Q: The target is a putative acetyltransferase from Tetrasphaera.

Target sequence: MVIRRATSRDLAPLLALRALMFTAMGASTEAVSANAWQANARRWLQVNLGNERVNITIAEVNGSAVACAIGEVVERPPSPGNPDGLVGMLGNVATFPEYRMTGLGQACVDAVMAWFREETAVTSVELFATAEGRRRYAAHGFADHPVAHLRVAIPRGDA

Starting minibinder: MEHLIKLMTNTFRGHYLAFIENEETGISAVLIAKKKEDLFEQIEEYFKDNPSPSEVIIVKPNGKIVKKKYKPEDKKSMEKIKKAVE

In silico complex, binder last:
């Protein structure tokens, strides 16, 4: 087994792993099967394989990616606690069921975290976790942010 | 590809799956659909964007596998794929 950066040869399993993530989070069969997001996700992955601010890491077994994690460096307005204005976002953490409890998903996360520390200027990393996932990330020092994250939907088709 | 097909079939039981491999580059894609009509639409849209000779492997919800070729110059490629899936 190998932990490595993704290449264009990993696009199919990467899309599969992303679909799996949404299914595991409770997305309906109809939502996961929707054509537009699959096509857009494929294009996003293709573009971002070469993006220096994006790390797409996979665990390879038997010639296929079986687990992945994605790190992104995003720009925010600078602040006293974050003078460079760079924040890490960790996501797209998924592992095929046959390879769960083998440490491969964790190995992908560990590689992305090492990349944030060693190759970027971020001073913090954020993620959205399920209740079950919170304990998993606590070992990396992740804790609740003291301020709340609020969300509102923006309707599309604004004629 | 064989390993990915095995993993996806186990994970997405009851779905139609398509695995498309570009014969010239080896680059592949996976498509997931609940209904065969939605799968066909996805395959058609994929080949509009990627009009290249390709092998198409379709896994039916019951696990049966159909293999067909897509040739951009053959106007009947999609008809042959659809007929093979029934």
């Amino acid at each position: 087994m190998v932990i490595r950066r993704a290449t264009s040869r990993d696009l199919a399993p990467l899309l599969a792993l992303r679909a799996l993530m949404f299914t595991a989070m409770g997305a309906s069969t109809e939502a996961v099967s929707a054509n537009a997001w699959q096509a857009n996700a494929r294009r996003w992955l293709q573009v971002n394989l070469g993006n220096e601010r994006v790390n797409i890491t996979i665990a390879e077994v038997n010639g296929s990616a079986v687990a992945c994690a994605i790190g992104e460096v995003v720009e925010r307005p600078p602040s006293p606690g974050n003078p460079d204005g760079l924040v890490g976002m960790l996501g797209n953490v998924a592992t095929f069921p046959e390879y769960r409890m083998t440490g491969l998903g964790q190995a992908c996360v560990d590689a992305v975290m090492a990349w944030f520390r060693e190759e970027t200027a971020v001073t913090s990393v954020e993620l959205f976790a399920t209740a079950e996932g919170r304990r998993r990330y606590a070992a990396h020092g992740f804790a609740d942010h003291p301020v709340a994250h609020l969300r509102v939907a923006i309707p599309r088709g604004d004629a | 590809m064989e390993h990915l097909i095995k993993l996806m079939t186990n994970t997405f039981r009851g779905h139609y799956l398509a695995f498309i491999e570009n014969e010239e580059t080896g680059i592949s894609a996976v498509l997931i659909a609940k209904k065969k009509e939605d799968l066909f639409e996805q395959i058609e849209e994929y080949f509009k964007d990627n009009p290249s000779p390709s092998e198409v492997i379709i896994v039916k919800p019951n696990g049966k596998i159909v293999k067909k070729k897509y040739k951009p110059e053959d106007k009947k490629s999609m008809e042959k794929i659809k007929k093979a899936v029934e």

All structures and effects on binding here are a model's predictions, not measurements.

In p.Glu45Gln, the binder's second helix loses a glutamate that only grazes target Asn35. Is this variant a stronger binder?

A: No, it is predicted to bind about as well. Glutamine grazes Asn35 too, so the charge seems to matter little. The starting design remains the current lead.

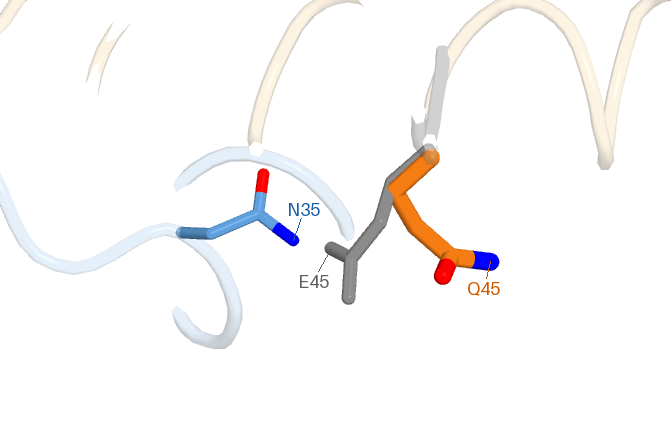
Binder mutation p.Glu45Gln beside target Asn35, with the old side chain gray, the new one orange and target residues blue. In every panel, a dashed line is a polar contact in that particular model; the description keeps to bonds found in a majority of the models.

Q: Binder Ile32, in the second strand, hydrogen-bonds through its backbone to target Gln38. Is it correct that p.Ile32Lys outperforms the current lead?

A: Incorrect; it is predicted to underperform, and the model cannot place it reliably. Lysine keeps the same backbone atoms, so its long, charged side chain is the likely problem.

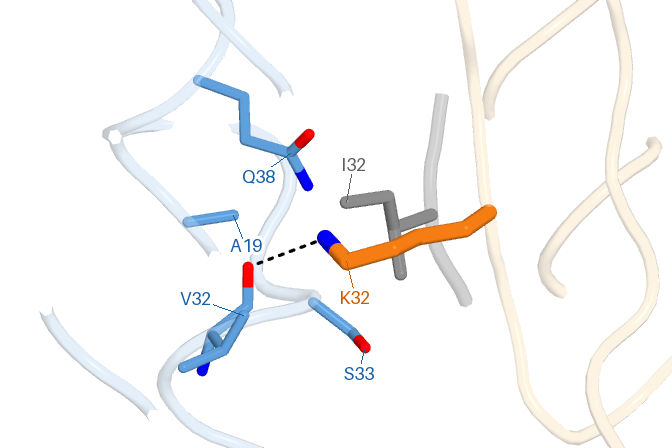
Mutation p.Ile32Lys with target Ala19, Val32, Ser33 and Gln38.

Q: Thr11, in the binder's first helix, brushes target Leu20, Phe96, Pro97 and Glu98. Is p.Thr11Ile beneficial, detrimental or neutral?

A: Beneficial, by prediction, and it becomes the current lead. Isoleucine settles against Leu20, Phe96 and Pro97. Trading a hydroxyl for more hydrocarbon probably suits this nonpolar patch.

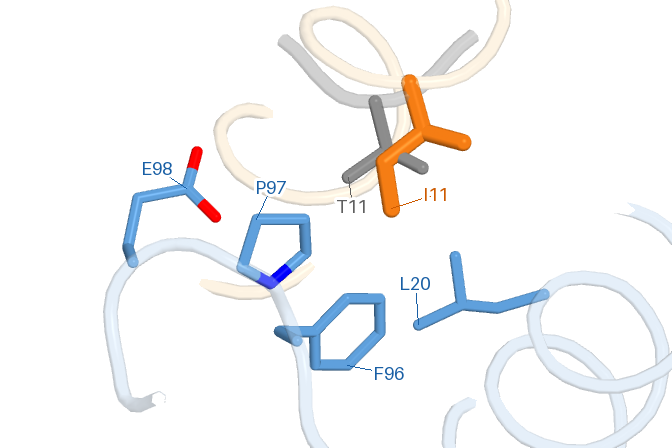
Mutation p.Thr11Ile with target Leu20, Phe96, Pro97 and Glu98.

Q: Binder Phe12, in the following loop, rests on target Ala19 and Val32. How would you rate p.Phe12Gln?

A: Most likely very harmful to predicted binding. No dependable binding arrangement emerges. A flexible, polar amide is presumably a poor substitute for a ring covering nonpolar side chains.

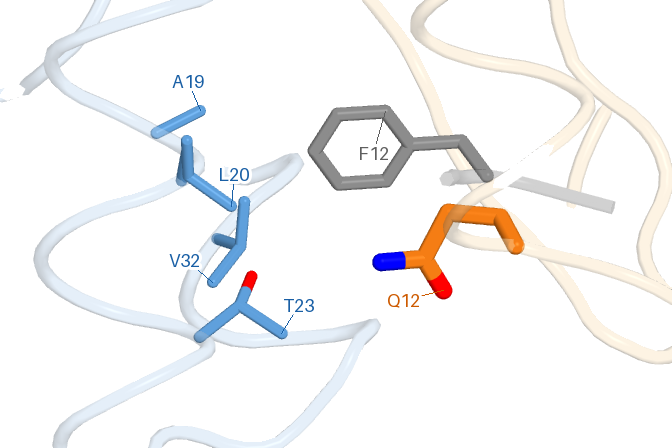
Mutation p.Phe12Gln with target Ala19, Leu20, Thr23 and Val32.

Q: Binder Ile32 still has its backbone bond to target Gln38. If p.Ile32Leu were the only difference from the current lead, would binding stay the same?

A: No, it is expected to fall sharply. The binder shifts, with leucine meeting target Thr29 and Val32 and bonding through its backbone to Ser33. Binder Phe12 moves from target Ala19 to Thr23. Since both lysine and leucine fare badly, isoleucine's branching near the backbone, which favors strands, may matter more than hydrophobicity alone.

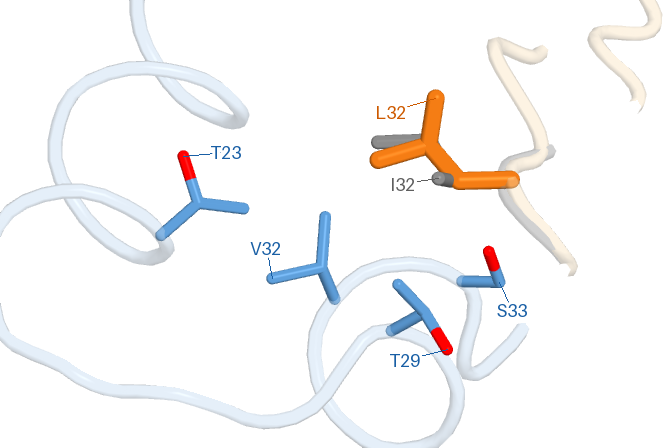
Mutation p.Ile32Leu with target Thr23, Thr29, Val32 and Ser33, the old binder overlaid on the new pose.

Q: Ile27, earlier in that binder strand, lies against target Ser8. Would p.Ile27Glu outcompete the current lead?

A: Yes, plausibly, and by a wide predicted margin, making it the current lead. Glutamate contacts target Ser8 and Leu11 and hydrogen-bonds to Gln46. Neighboring binder Ser28 now bonds to the backbone of target Ser8 and Leu11 and rests on Ala12. Reaching a polar partner that isoleucine cannot use may seat this whole stretch better.

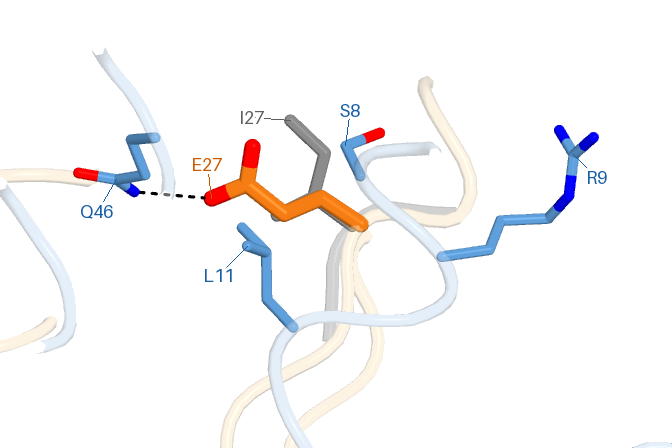
Mutation p.Ile27Glu with target Ser8, Arg9, Leu11 and Gln46.

Q: The binder's loop residue His15 touches target Thr29, while its strand residue Val30 touches target Ala12 and Leu15 and makes a backbone bond to Arg42. Do p.His15Leu and p.Val30Ala together give a stronger binder?

A: Yes, stronger in the model, and both enter the current lead. Leucine keeps the Thr29 contact, while alanine keeps only Ala12. Binder Ile32 and Lys34 also lose some packing. These contacts don't explain the gain, and neither mutation can take the credit alone.

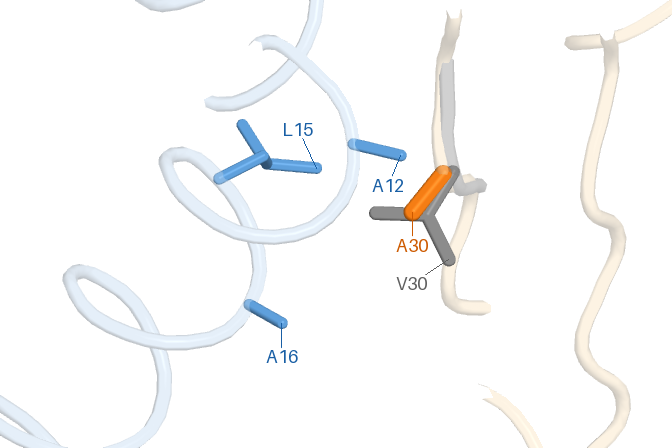
Mutation p.Val30Ala with target Ala12, Leu15 and Ala16.

Q: Binder Ala29, in the same strand, is only just within reach of target Ala12 and Arg42. Does p.Ala29Pro outperform the current lead?

A: No, it is predicted to underperform badly. Proline leans on Arg42, but binder Ser28 loses its side-chain bonds to the backbone of target Leu11 and Ala12, despite gaining a backbone bond to Ala12. Proline's rigid ring and missing amide hydrogen probably distort the strand.

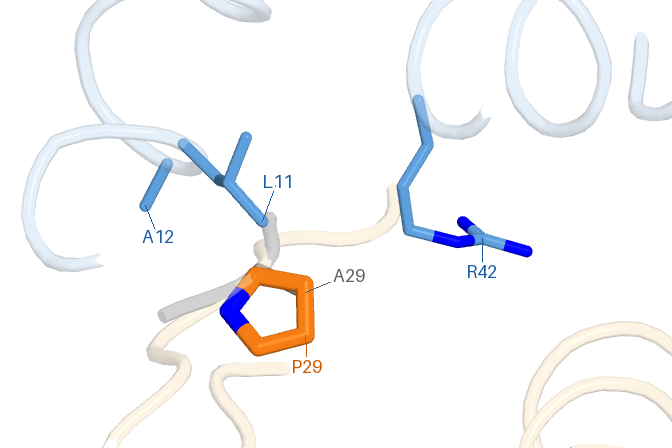
Mutation p.Ala29Pro with target Leu11, Ala12 and Arg42.

Q: Binder Ile11 sits against target Leu20, Phe96 and Pro97. Which label fits p.Ile11Trp: beneficial, detrimental or neutral?

A: Neutral, as predicted, so isoleucine stays. Tryptophan keeps Leu20 and Pro97 and trades Phe96 for contact and a hydrogen bond with Glu98. The patch seems to accept either hydrophobic residue without rewarding extra bulk.

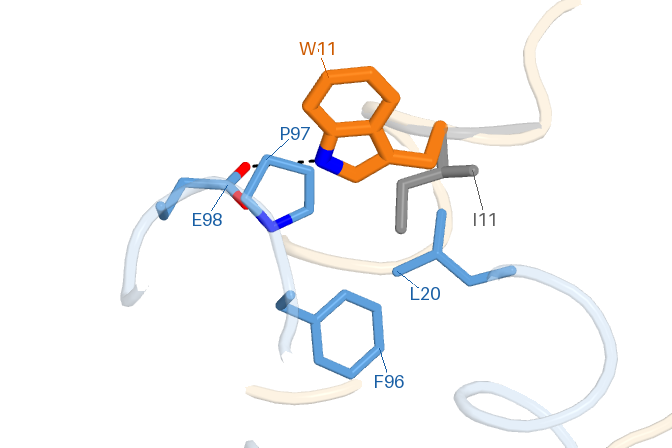
Mutation p.Ile11Trp with target Leu20, Phe96, Pro97 and Glu98.

Q: Binder Ile32 now touches target Ser33 as well as bonding to Gln38. How does p.Ile32Lys rate in this background?

A: Very harmful, the model suggests, again with no reliable placement. The gains elsewhere evidently do not relieve the binder's dependence on isoleucine here.

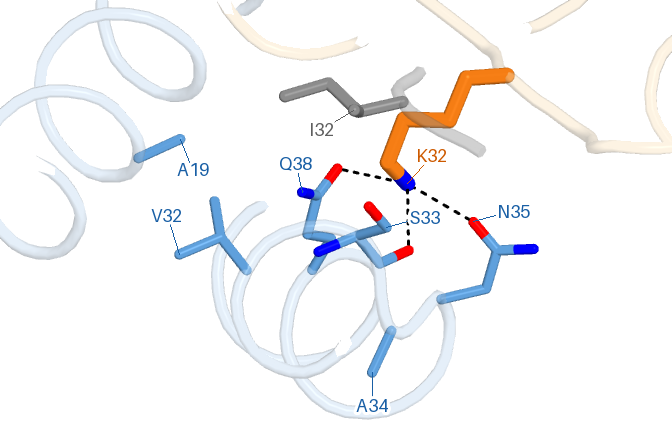
Mutation p.Ile32Lys with target Ala19, Val32, Ser33, Ala34, Asn35 and Gln38.

Q: Binder Gly26 skims target Ser8 and Arg9, and binder Ala30 rests on target Ala12. With p.Gly26Lys and p.Ala30Ser together, would binding stay the same?

A: Yes, predicted binding is about the same, and neither is kept. Lysine remains peripheral, while serine keeps the Ala12 contact and bonds to its backbone. Binder Asp49 gains a salt bridge to target Arg42, and binder His3 leaves target Ser64. These changes may be minor or may cancel.

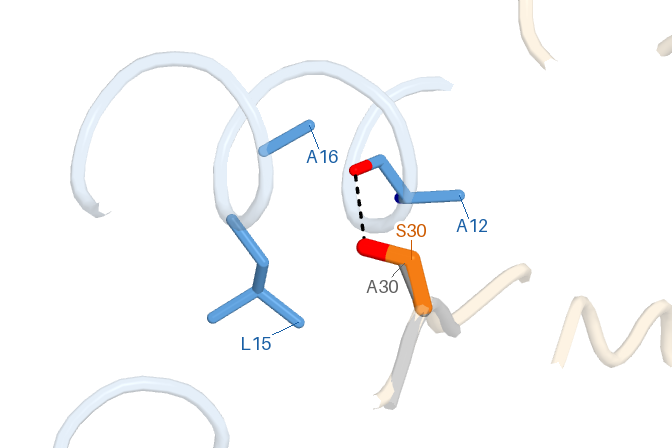
Mutation p.Ala30Ser with target Ala12, Leu15 and Ala16.

Q: Binder Ser28 pairs backbone to backbone with target Ser8, bonds to the backbone of Arg9, Leu11 and Ala12, and rests on Ala12. Would p.Ser28Asp outcompete the current lead?

A: Plausibly not; they look evenly matched in the model, so serine stays. Aspartate keeps the bonds to Ser8, Leu11 and Ala12 and nestles against target residues 9 to 12. Both short, polar side chains can accept hydrogen bonds from backbone amides at the start of a helix, which may explain the tie.

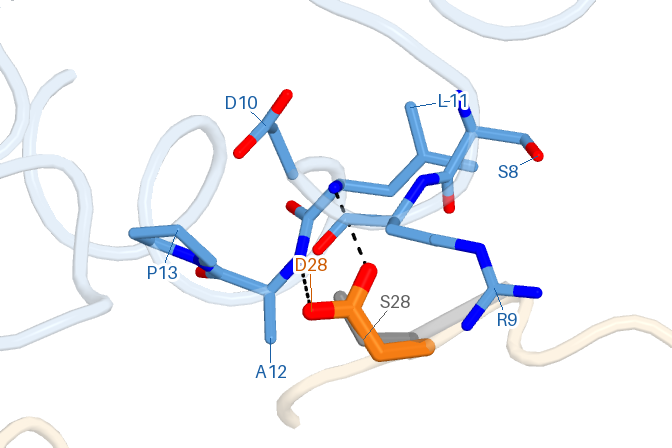
Mutation p.Ser28Asp with target Ser8, Arg9, Asp10, Leu11, Ala12 and Pro13.

Q: Asn10, in the binder's first helix, hydrogen-bonds to target Glu98. Does p.Asn10His make a stronger binder?

A: No, its computed binding is similar, and it is not adopted. Histidine preserves the bond, so either donor apparently serves.

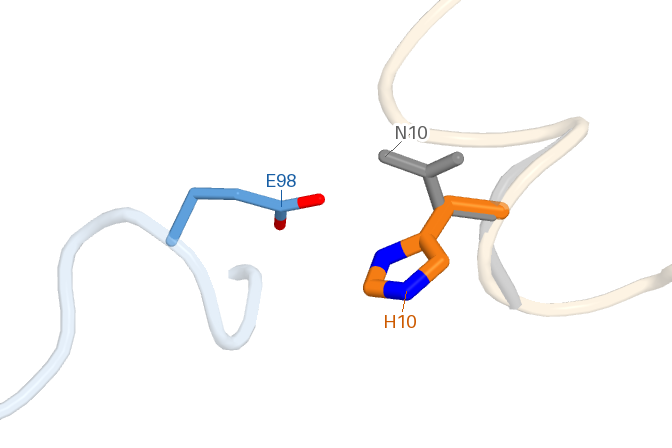
Mutation p.Asn10His with target Glu98.

Q: Asp49, in the binder's second helix, forms a salt bridge with target Arg43. Is it correct that p.Asp49Arg outperforms the current lead?

A: Incorrect; predicted performance is on par, and aspartate stays. Arginine finds no lasting partner, while binder Ala30 gains a backbone bond to target Arg42. The salt bridge seems dispensable, perhaps because water competes for both charges.

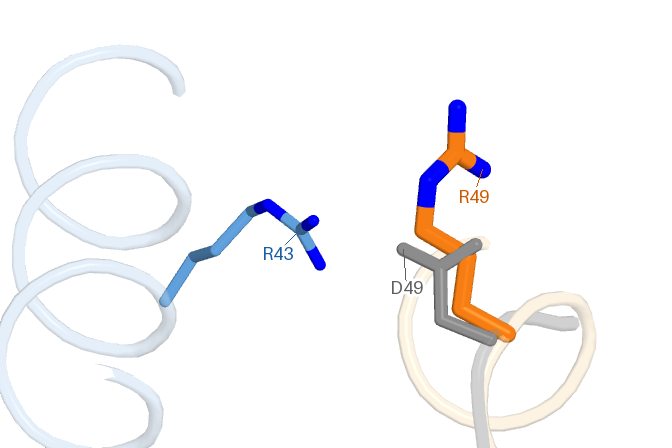
Mutation p.Asp49Arg with target Arg43.

Q: Binder Tyr46, on that helix, lies against target Arg42. Is p.Tyr46Leu beneficial, detrimental or neutral?

A: Neutral in the prediction, leaving the current lead unchanged. Leucine also lies against Arg42, suggesting that an aromatic ring is unnecessary. Binder Asp38, Glu41 and Gln42 gain hydrogen bonds to target Asn35 without any net benefit.

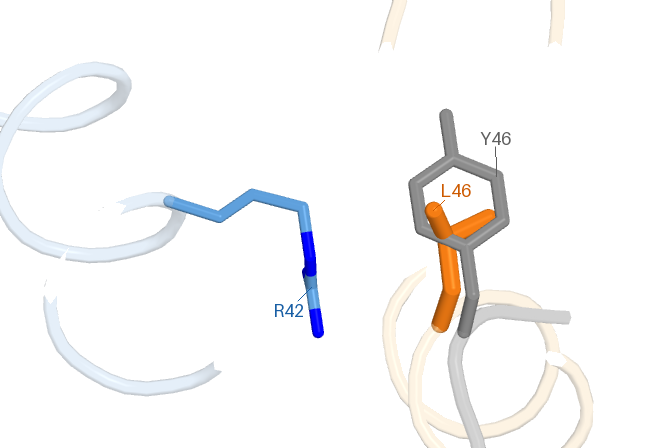
Mutation p.Tyr46Leu with target Arg42.

Q: His3, in the binder's first helix, touches target Asn62, Ser64 and Tyr99 and hydrogen-bonds to Tyr99. Binder Ser28 bonds to the target backbone at Ser8, Arg9, Leu11 and Ala12. How would you rate p.His3Phe with p.Ser28Val?

A: Most likely very harmful, going by the prediction. Phenylalanine adds contacts with target Val61 and Val66 but loses the Tyr99 bond. Valine retains only contact and a backbone bond with Ala12, and binder Glu27 loses target Leu11 and Gln46 while bonding to Ser8. Disrupting that polar network is a plausible cause, though the two mutations are not separated.

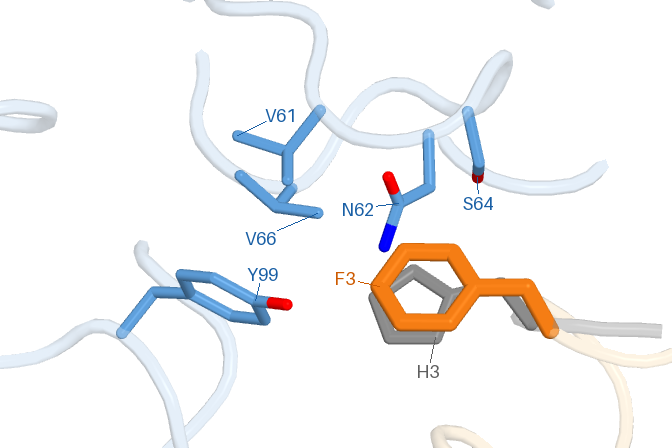
Mutation p.His3Phe with target Val61, Asn62, Ser64, Val66 and Tyr99.

Q: The current lead keeps His3 against target Asn62, Ser64 and Tyr99. If p.His3Leu were the only difference, would binding stay the same?

A: Yes, it is expected to stay about level, and histidine is retained. Leucine touches only Ser64, so the Tyr99 bond appears expendable. That points toward valine as the problem in the preceding pair, without clearing the bulkier phenylalanine.

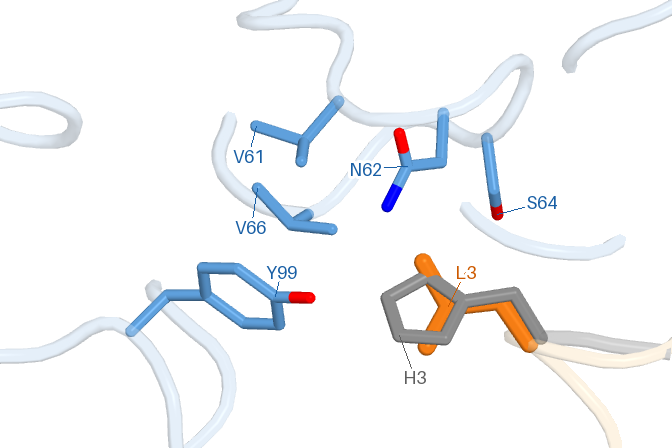
Mutation p.His3Leu with target Val61, Asn62, Ser64, Val66 and Tyr99.

Q: Which design comes out best overall?

A: The one carrying p.Thr11Ile, p.His15Leu, p.Ile27Glu and p.Val30Ala. It is predicted to bind far better than the starting design, with a confidently modelled interface.

Its sequence: MEHLIKLMTNIFRGLYLAFIENEETGESAALIAKKKEDLFEQIEEYFKDNPSPSEVIIVKPNGKIVKKKYKPEDKKSMEKIKKAVE

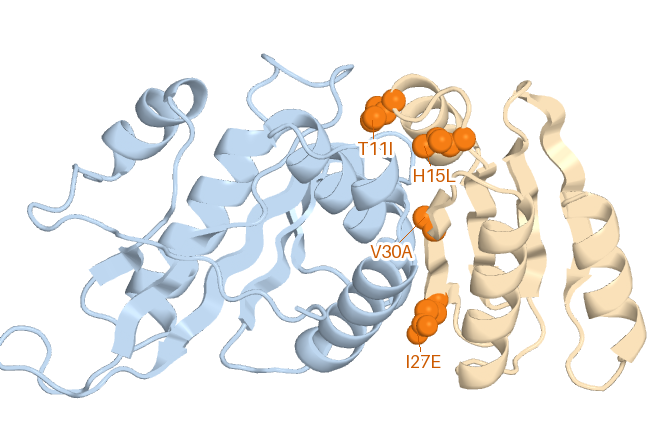
The whole final complex, with the target pale blue, the binder pale orange and side chains that differ from the start as orange spheres.

Q: What does this target want from a binder?

A: The predictions favor a hydrophobic side chain at binder position 11, against target Leu20 and Pro97, and phenylalanine at 12, over target Ala19 and Val32. Binder Leu4, Leu7 and Met8 extend that nonpolar face, though they are never varied.

Along the binder's strand, they favor glutamate at 27 reaching target Gln46, serine or aspartate at 28 bonding to the target backbone, and isoleucine at 32 beside target Ser33 and Gln38. Leucine at 15 and alanine at 30 are supported only as a pair.

Binder positions 3, 10, 45, 46 and 49 tolerate the single mutations tried, and extra hydrogen bonds do not by themselves improve predicted binding. The models argue against glutamine at 12, proline at 29, lysine or even leucine at 32, and phenylalanine at 3 combined with valine at 28.